Side-chain replacements in a nanobody modelled against a Fis family transcriptional regulator

The starting design is a 117-residue nanobody that sits against a largely helical surface of a Fis family transcriptional regulator from Paraburkholderia. None of these binders has been made or assayed, so all structures and effects on binding are computed predictions.

Target sequence: MAQMKQRRLSREMLLPLPVQKARALSLEYHLSLSVLAAGDGSFDQAATLLQAIWHARFLAGREDVNAEHLAAAESALDAITSRVDAGEAWTVTGAERTAIAGGLSIHDQLTAREPYHRFVAAWAQIQHLARESQETST

Starting design: QVQLQESGGGLVEAGGSLRLSCLGSGLISILNKMGWFRQAPGKEREFVASISLRGGSTNYADSVKGRFTISRDNAKNTVYLQMSSLKPEDTAVYYCAGAPMLRWTVWGQGTQVTVSS

The two are predicted to dock like this:
Amino acid sequence: MAQMKQRRLSREMLLPLPVQKARALSLEYHLSLSVLAAGDGSFDQAATLLQAIWHARFLAGREDVNAEHLAAAESALDAITSRVDAGEAWTVTGAERTAIAGGLSIHDQLTAREPYHRFVAAWAQIQHLARESQETST
Amino acid sequence: QVQLQESGGGLVEAGGSLRLSCLGSGLISILNKMGWFRQAPGKEREFVASISLRGGSTNYADSVKGRFTISRDNAKNTVYLQMSSLKPEDTAVYYCAGAPMLRWTVWGQGTQVTVSS
């Protein structure tokens, strides 16, 4: 039998991430923010949060109504880490915490809504960018 | 690959002004922020200023707040450092830097700024 379409996504790829996995992922990110806000931060935790924010951006797409909120979350992480670069302690202002938490909430909503194949594709974009950043020229 | 090229350095009298430029080329989209660092003779390299490429927020070292302004021309992939009220202690090699995933791993070659008294 010839098919009119070249390929099909599996049933699992058309459904969102299972609820238990989505909750575990959300808890991991929100806990990471709590640790950062408590002053026990590290660049690894900040990078983990940035990856969640970028993943939400790629999941949402270019036209997204969330774009401004996601940009604010990224800017908060930039500001926190730039203060540490300048020799200051790991501090998070109330406004910065709110901005990052808002970005994580957007990620939670998209993860619960978007099909798994889009979750995977957006994550693959993050992994590709991470590899490119390690190939920087001098 | 991302490449950064500084320009605008030179000799200036105390109290004077200079504008440094940093042109980014290549895969600029991998950067979440760009910024400036400096290294004076006999000192370690220190942070000067940064700008978020998506959100536009800026951050400054205390020693330059109120005197330096970082800005970005989105159309030209160029970041500027406007330096005003320059002091002899601002004398250093200034480096443009880029931070993929919040880590400053992309560096320009540096441009010398010398402030005479």

Residues are numbered sequentially along each chain, without an antibody numbering scheme. The binder's CDR2, with Asn32 and Lys33 of CDR1, faces a polar helix bearing target Glu74, Ser75, Asp78, Ser82 and Asp85. In CDR3, Met101 and Leu102 lie against a more hydrophobic patch that includes target Leu50 and Trp54, while Arg103 pairs with target Asp44. Binder Ile30 and Pro100 touch the target's C-terminal helix. Each mutant is compared with the parent sequence, meaning the best design up to that point.

The replacement S52N, in CDR2, is predicted to make the binder less adherent to the target. Binder Ser52 hydrogen-bonds to both target Ser75 and Asp78, whereas the longer Asn retains only Asp78. Binder Asn32 also loses its hold on target Glu74 and Asp78. New polar contacts form nearby but apparently do not compensate, and the starting design remains the parent.

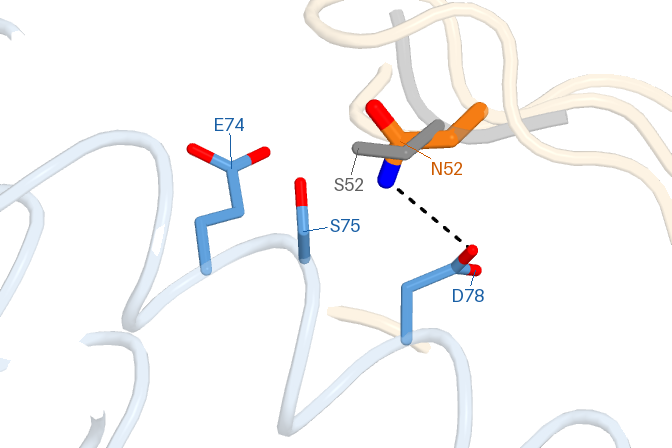
S52N beside target Glu74, Ser75 and Asp78, with the old side chain in gray, the new one in orange and target residues in blue. Throughout, dashed lines are the polar contacts of just the one model drawn; the text goes by what most predictions agree on, which may be fewer bonds.

The G55N mutant is a stronger predicted binder than the parent sequence. Gly55 of CDR2 can offer target Ser75 only a backbone hydrogen bond, while Asn brings an amide side chain to the same partner. Binder Lys33 also gains a salt bridge with target Asp78, so the benefit may be spread over the polar network. G55N is carried forward.

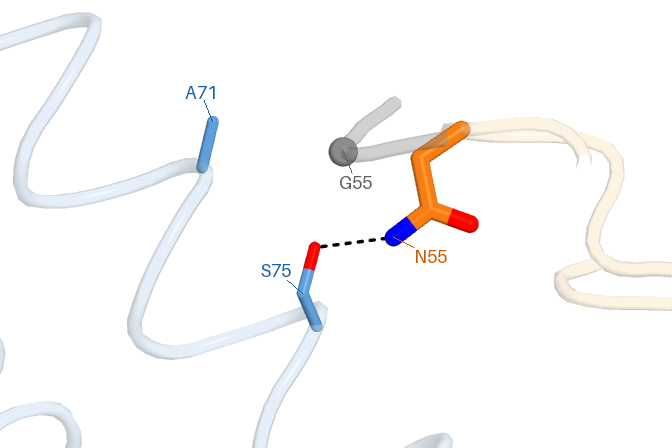
G55N with target Ala71 and Ser75.

N55V counts as a loss for predicted binding. Valine has no polar side-chain group, so it gives up the hydrogen bond to target Ser75 and only grazes that residue. In this setting it seems to gain no packing in return, and Asn55 stays.

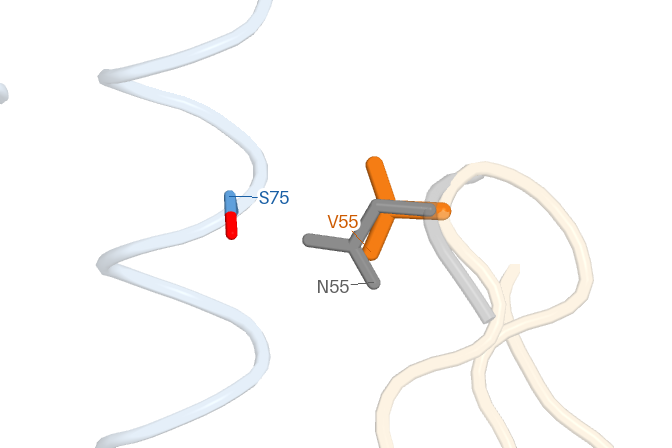
N55V with target Ser75.

With S52N, now made alongside Asn55, the binder is expected to bind less tightly. Both Ser and Asn hydrogen-bond to target Asp78, and Asn adds some packing there. However, binder Asn32 loses its hydrogen bond to target Glu74, and binder Asn59 loses one to the backbone of target Ser82. The cost may lie in these surroundings, and the parent is unchanged.

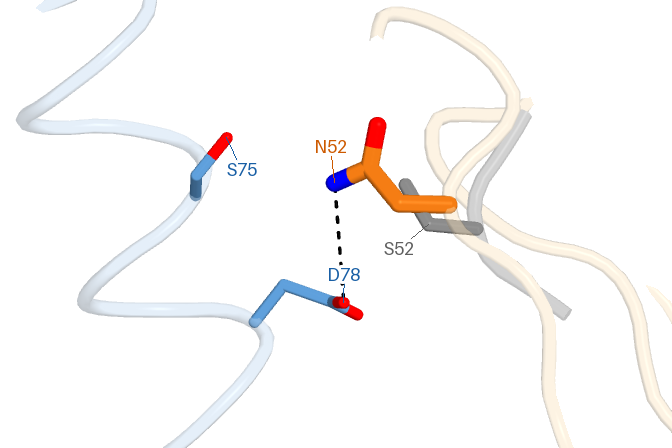
S52N with target Ser75 and Asp78.

Where M101A is made, predicted affinity slips. The long, flexible Met101 of CDR3 rests on target Leu50, Gln51 and Trp54, a surface that alanine scarcely reaches. The binder shifts its pose, and its Ile30 leaves target Leu129. This parent appears to depend on the methionine for its seating, and Met101 is retained.

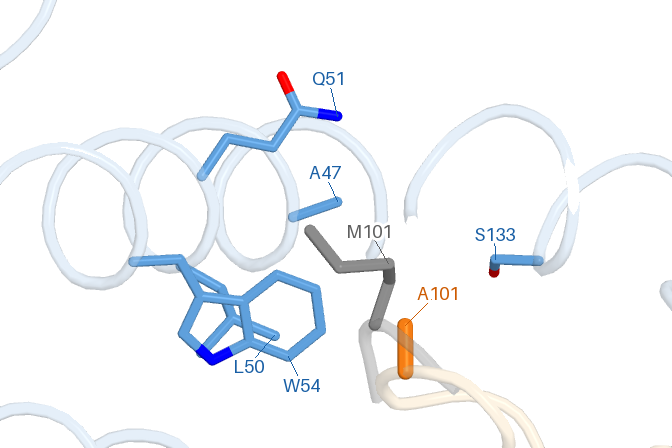
M101A with target Leu50, Gln51 and Trp54.

The model indicates that P100F strengthens the interface. Pro100 of CDR3 contacts only target Ser133, whereas Phe also reaches Trp54, Leu129 and Ala130. The aromatic ring thus spans two target helices, and burying their nonpolar surface is the likely source of the gain. P100F joins G55N in the parent sequence.

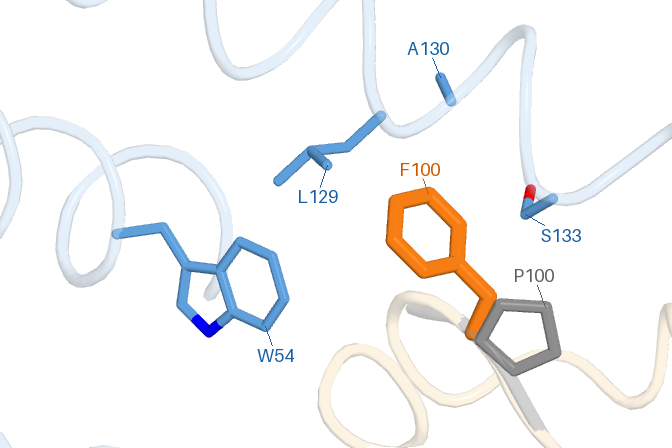
P100F with target Trp54, Leu129, Ala130 and Ser133.

M101G is predicted to leave the binder far less adherent. Removing the side chain all but abolishes this position's contact with target Leu50, Gln51 and Trp54. Binder Lys33 also loses its hydrogen bonds to target Thr81 and Ser82, which suggests that in this parent the disturbance extends to the polar helix. The replacement is not kept.

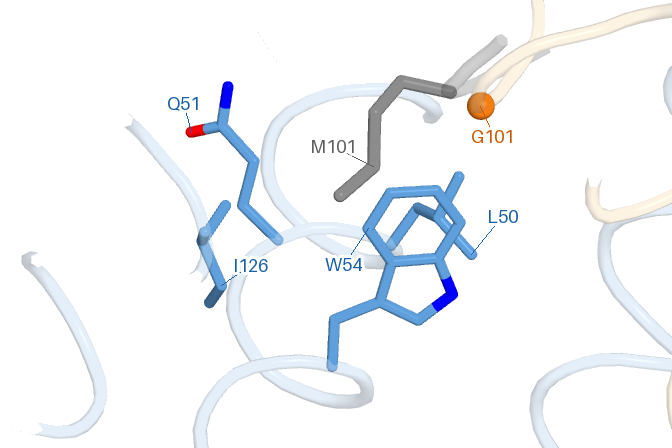
M101G with target Leu50, Gln51, Trp54 and Ile126.

The S52N+N55V mutant is a stronger predicted binder than the parent sequence. Asn52 now hydrogen-bonds to target Glu74 as well as Asp78. Val55 lies against target Ala71 and Glu74, where Asn55 had been left with only a glancing contact to Ser75, and binder Asn32 settles onto target Trp54. Each replacement was unfavorable alone, but those mutants lacked Phe100, so the gain could reflect cooperation within the pair, the changed background, or both. Both are carried forward.

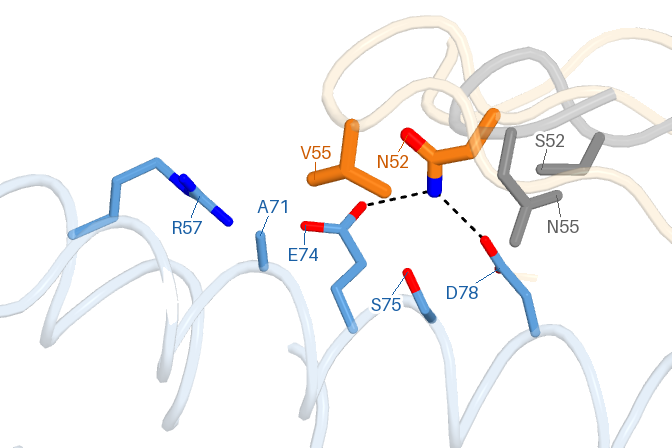
S52N+N55V with target Ala71, Glu74, Ser75 and Asp78.

N52S+R103F amounts to a large loss in predicted binding. Returning to Ser52 forfeits the hydrogen bond to target Glu74. In CDR3, Phe103 gains contact with target Phe43 and Ala47 but cannot maintain the arginine's salt bridge with target Asp44. Either polar loss could matter, and their shares cannot be separated. Neither replacement is kept.

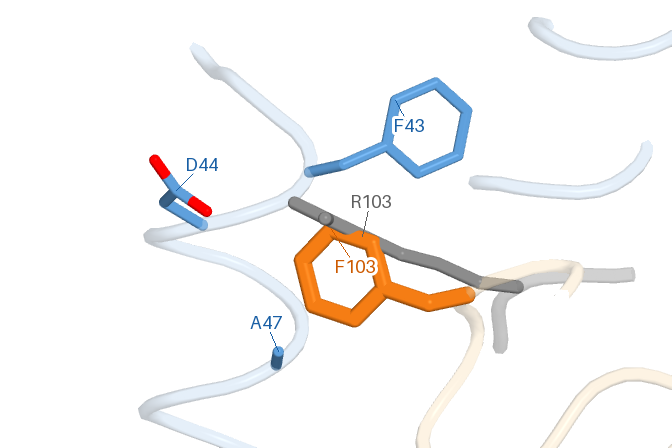
R103F with target Phe43, Asp44 and Ala47.

With R54Q, the binder is expected to bind about as tightly as before. Arg54 of CDR2 leans on target Trp54, and glutamine preserves that contact while adding one to target Glu74. The positive charge therefore seems dispensable in this parent, which stays as it is.

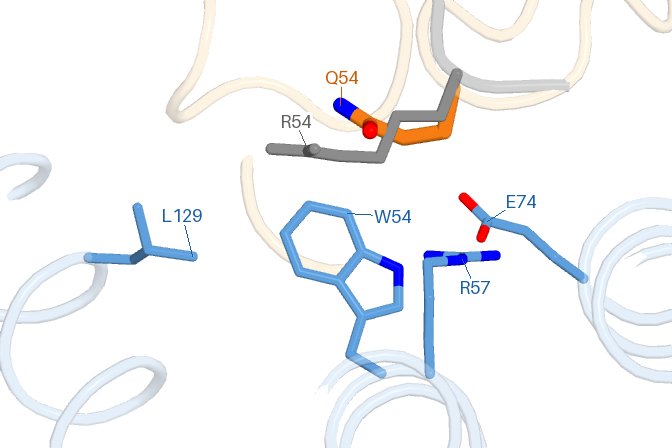
R54Q with target Trp54, Arg57 and Glu74.

Where L27T is made, predicted affinity is essentially preserved. Leu27 of CDR1 only brushes target Glu132, and the smaller threonine makes no consistent contact. A position this peripheral probably has little to lose, and the parent keeps Leu27.

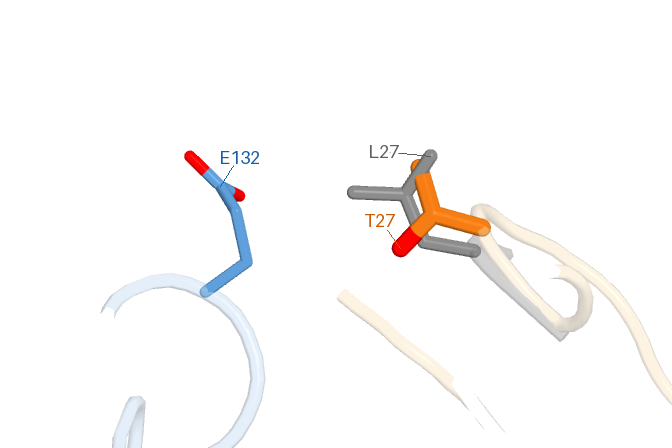
L27T with target Glu132.

The model indicates that S50D+L102M leaves interface strength about the same. Binder Asp50 turns a marginal contact with target Ser82 into a hydrogen bond, but places a negative charge near target Asp85. Met102 keeps the leucine's contacts with target Ala46, Leu50 and Thr81, and exchanges Asp78 for Phe43 and Ala47. The two replacements may each be neutral or may offset one another. Neither is adopted.

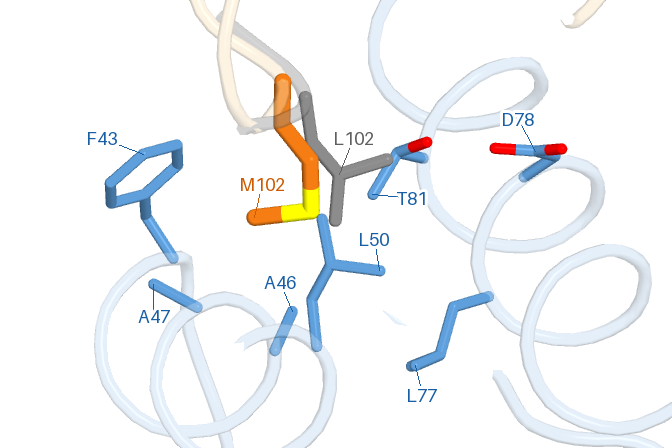
L102M with target Phe43, Ala46, Ala47, Leu50, Asp78 and Thr81.

V55T+A99S is predicted to make the binder far less adherent. Thr55 still touches target Ala71 and hydrogen-bonds to Ser75, but loses the valine's packing against Glu74. Binder Ser57 and Leu102 both lose contact with target Asp78. Position 99 in CDR3 makes no consistent target contact as either Ala or Ser, though it could influence loop shape. The drop cannot be assigned to one replacement, and both are discarded.

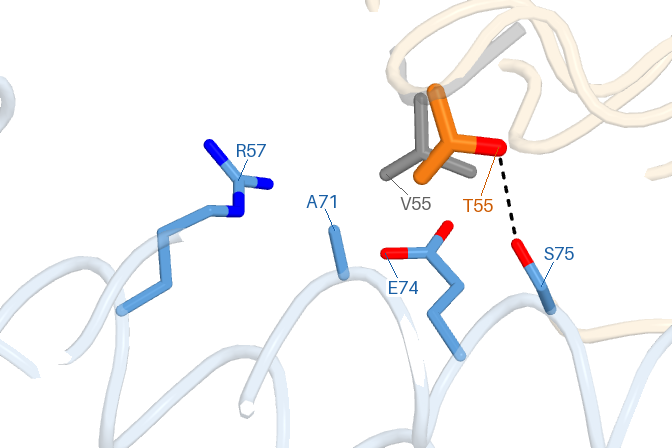
V55T with target Ala71, Glu74 and Ser75.

The M101G mutant, now built on Asn52 and Val55, is a stronger predicted binder than the parent sequence. Glycine again gives up most of the methionine's packing. This time, binder Leu102 gains contact with target Phe43 and Ala47, and binder Arg103 with Phe43. One interpretation is that the altered CDR2 holds the binder well enough for a more flexible CDR3 to settle onto this patch, although the contacts do not fully explain the reversal. M101G is carried forward.

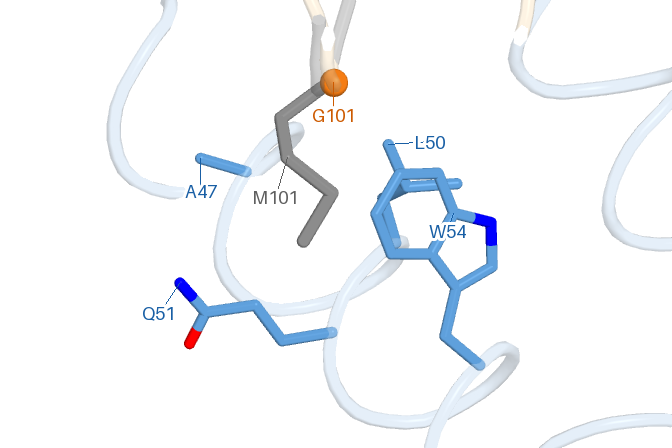
M101G with target Ala47, Leu50, Gln51 and Trp54.

N59Y counts as a large loss for predicted binding. Asn59 of CDR2 rests on target Ser82, and tyrosine additionally reaches Ala79. The pose shifts, however: binder Phe47 leaves target Ser82, and binder Val2 and Ile30 leave target Thr136. The bulky ring probably cannot be accommodated without moving the whole binder, and Asn59 is retained.

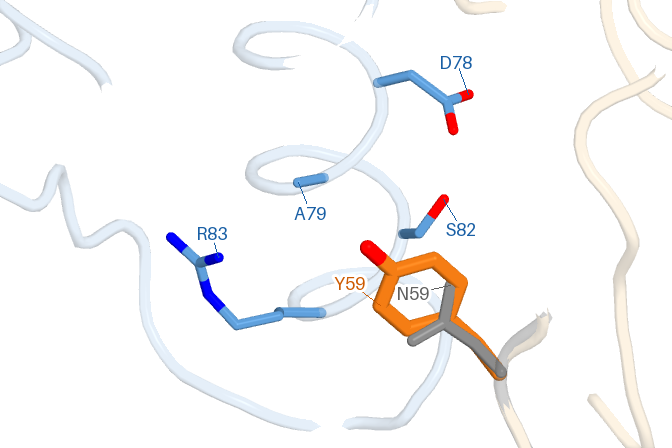
N59Y, with the old binder laid onto the new pose, beside target Asp78, Ala79, Ser82 and Arg83.

The best design overall carries S52N+G55V+P100F+M101G relative to the start. It is predicted to bind far better than the starting design, and its interface is modelled with confidence.

Final design: QVQLQESGGGLVEAGGSLRLSCLGSGLISILNKMGWFRQAPGKEREFVASINLRVGSTNYADSVKGRFTISRDNAKNTVYLQMSSLKPEDTAVYYCAGAFGLRWTVWGQGTQVTVSS

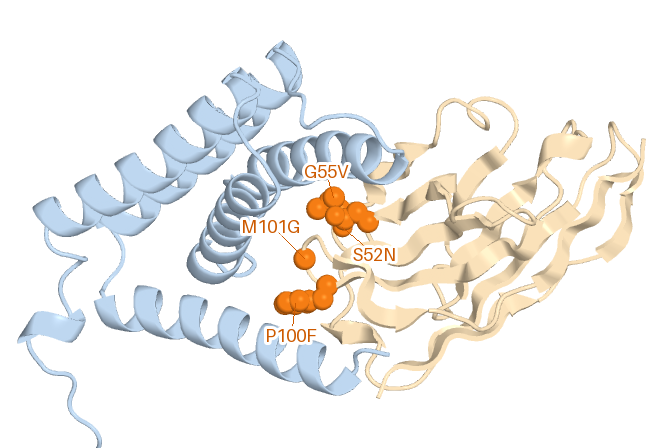
The whole final complex, with the target in pale blue, the binder in pale orange and side chains that differ from the start as orange spheres.

The predictions favor a binder that meets this target's hydrophobic surface with nonpolar groups and its acidic helix with hydrogen-bond donors. On the hydrophobic side, they favor an aromatic ring at binder position 100, against target Trp54, Leu129 and Ala130, and an aliphatic residue at 102, against target Phe43, Ala46, Ala47 and Leu50. On the acidic helix, binder Lys33, Asn52 and Ser57 converge on target Asp78, Asn52 also engages Glu74, and binder Trp104 bonds to Asp85. A compact nonpolar Val55 covers target Ala71 when accompanied by Asn52 and Phe100, and Gly101 is favored only once all three are present. Binder positions 27 and 54 tolerate the replacements tried. The predictions argue against a bulky ring at 59, against the pairs N52S+R103F and V55T+A99S, and against assuming that a replacement behaves the same way in every parent sequence.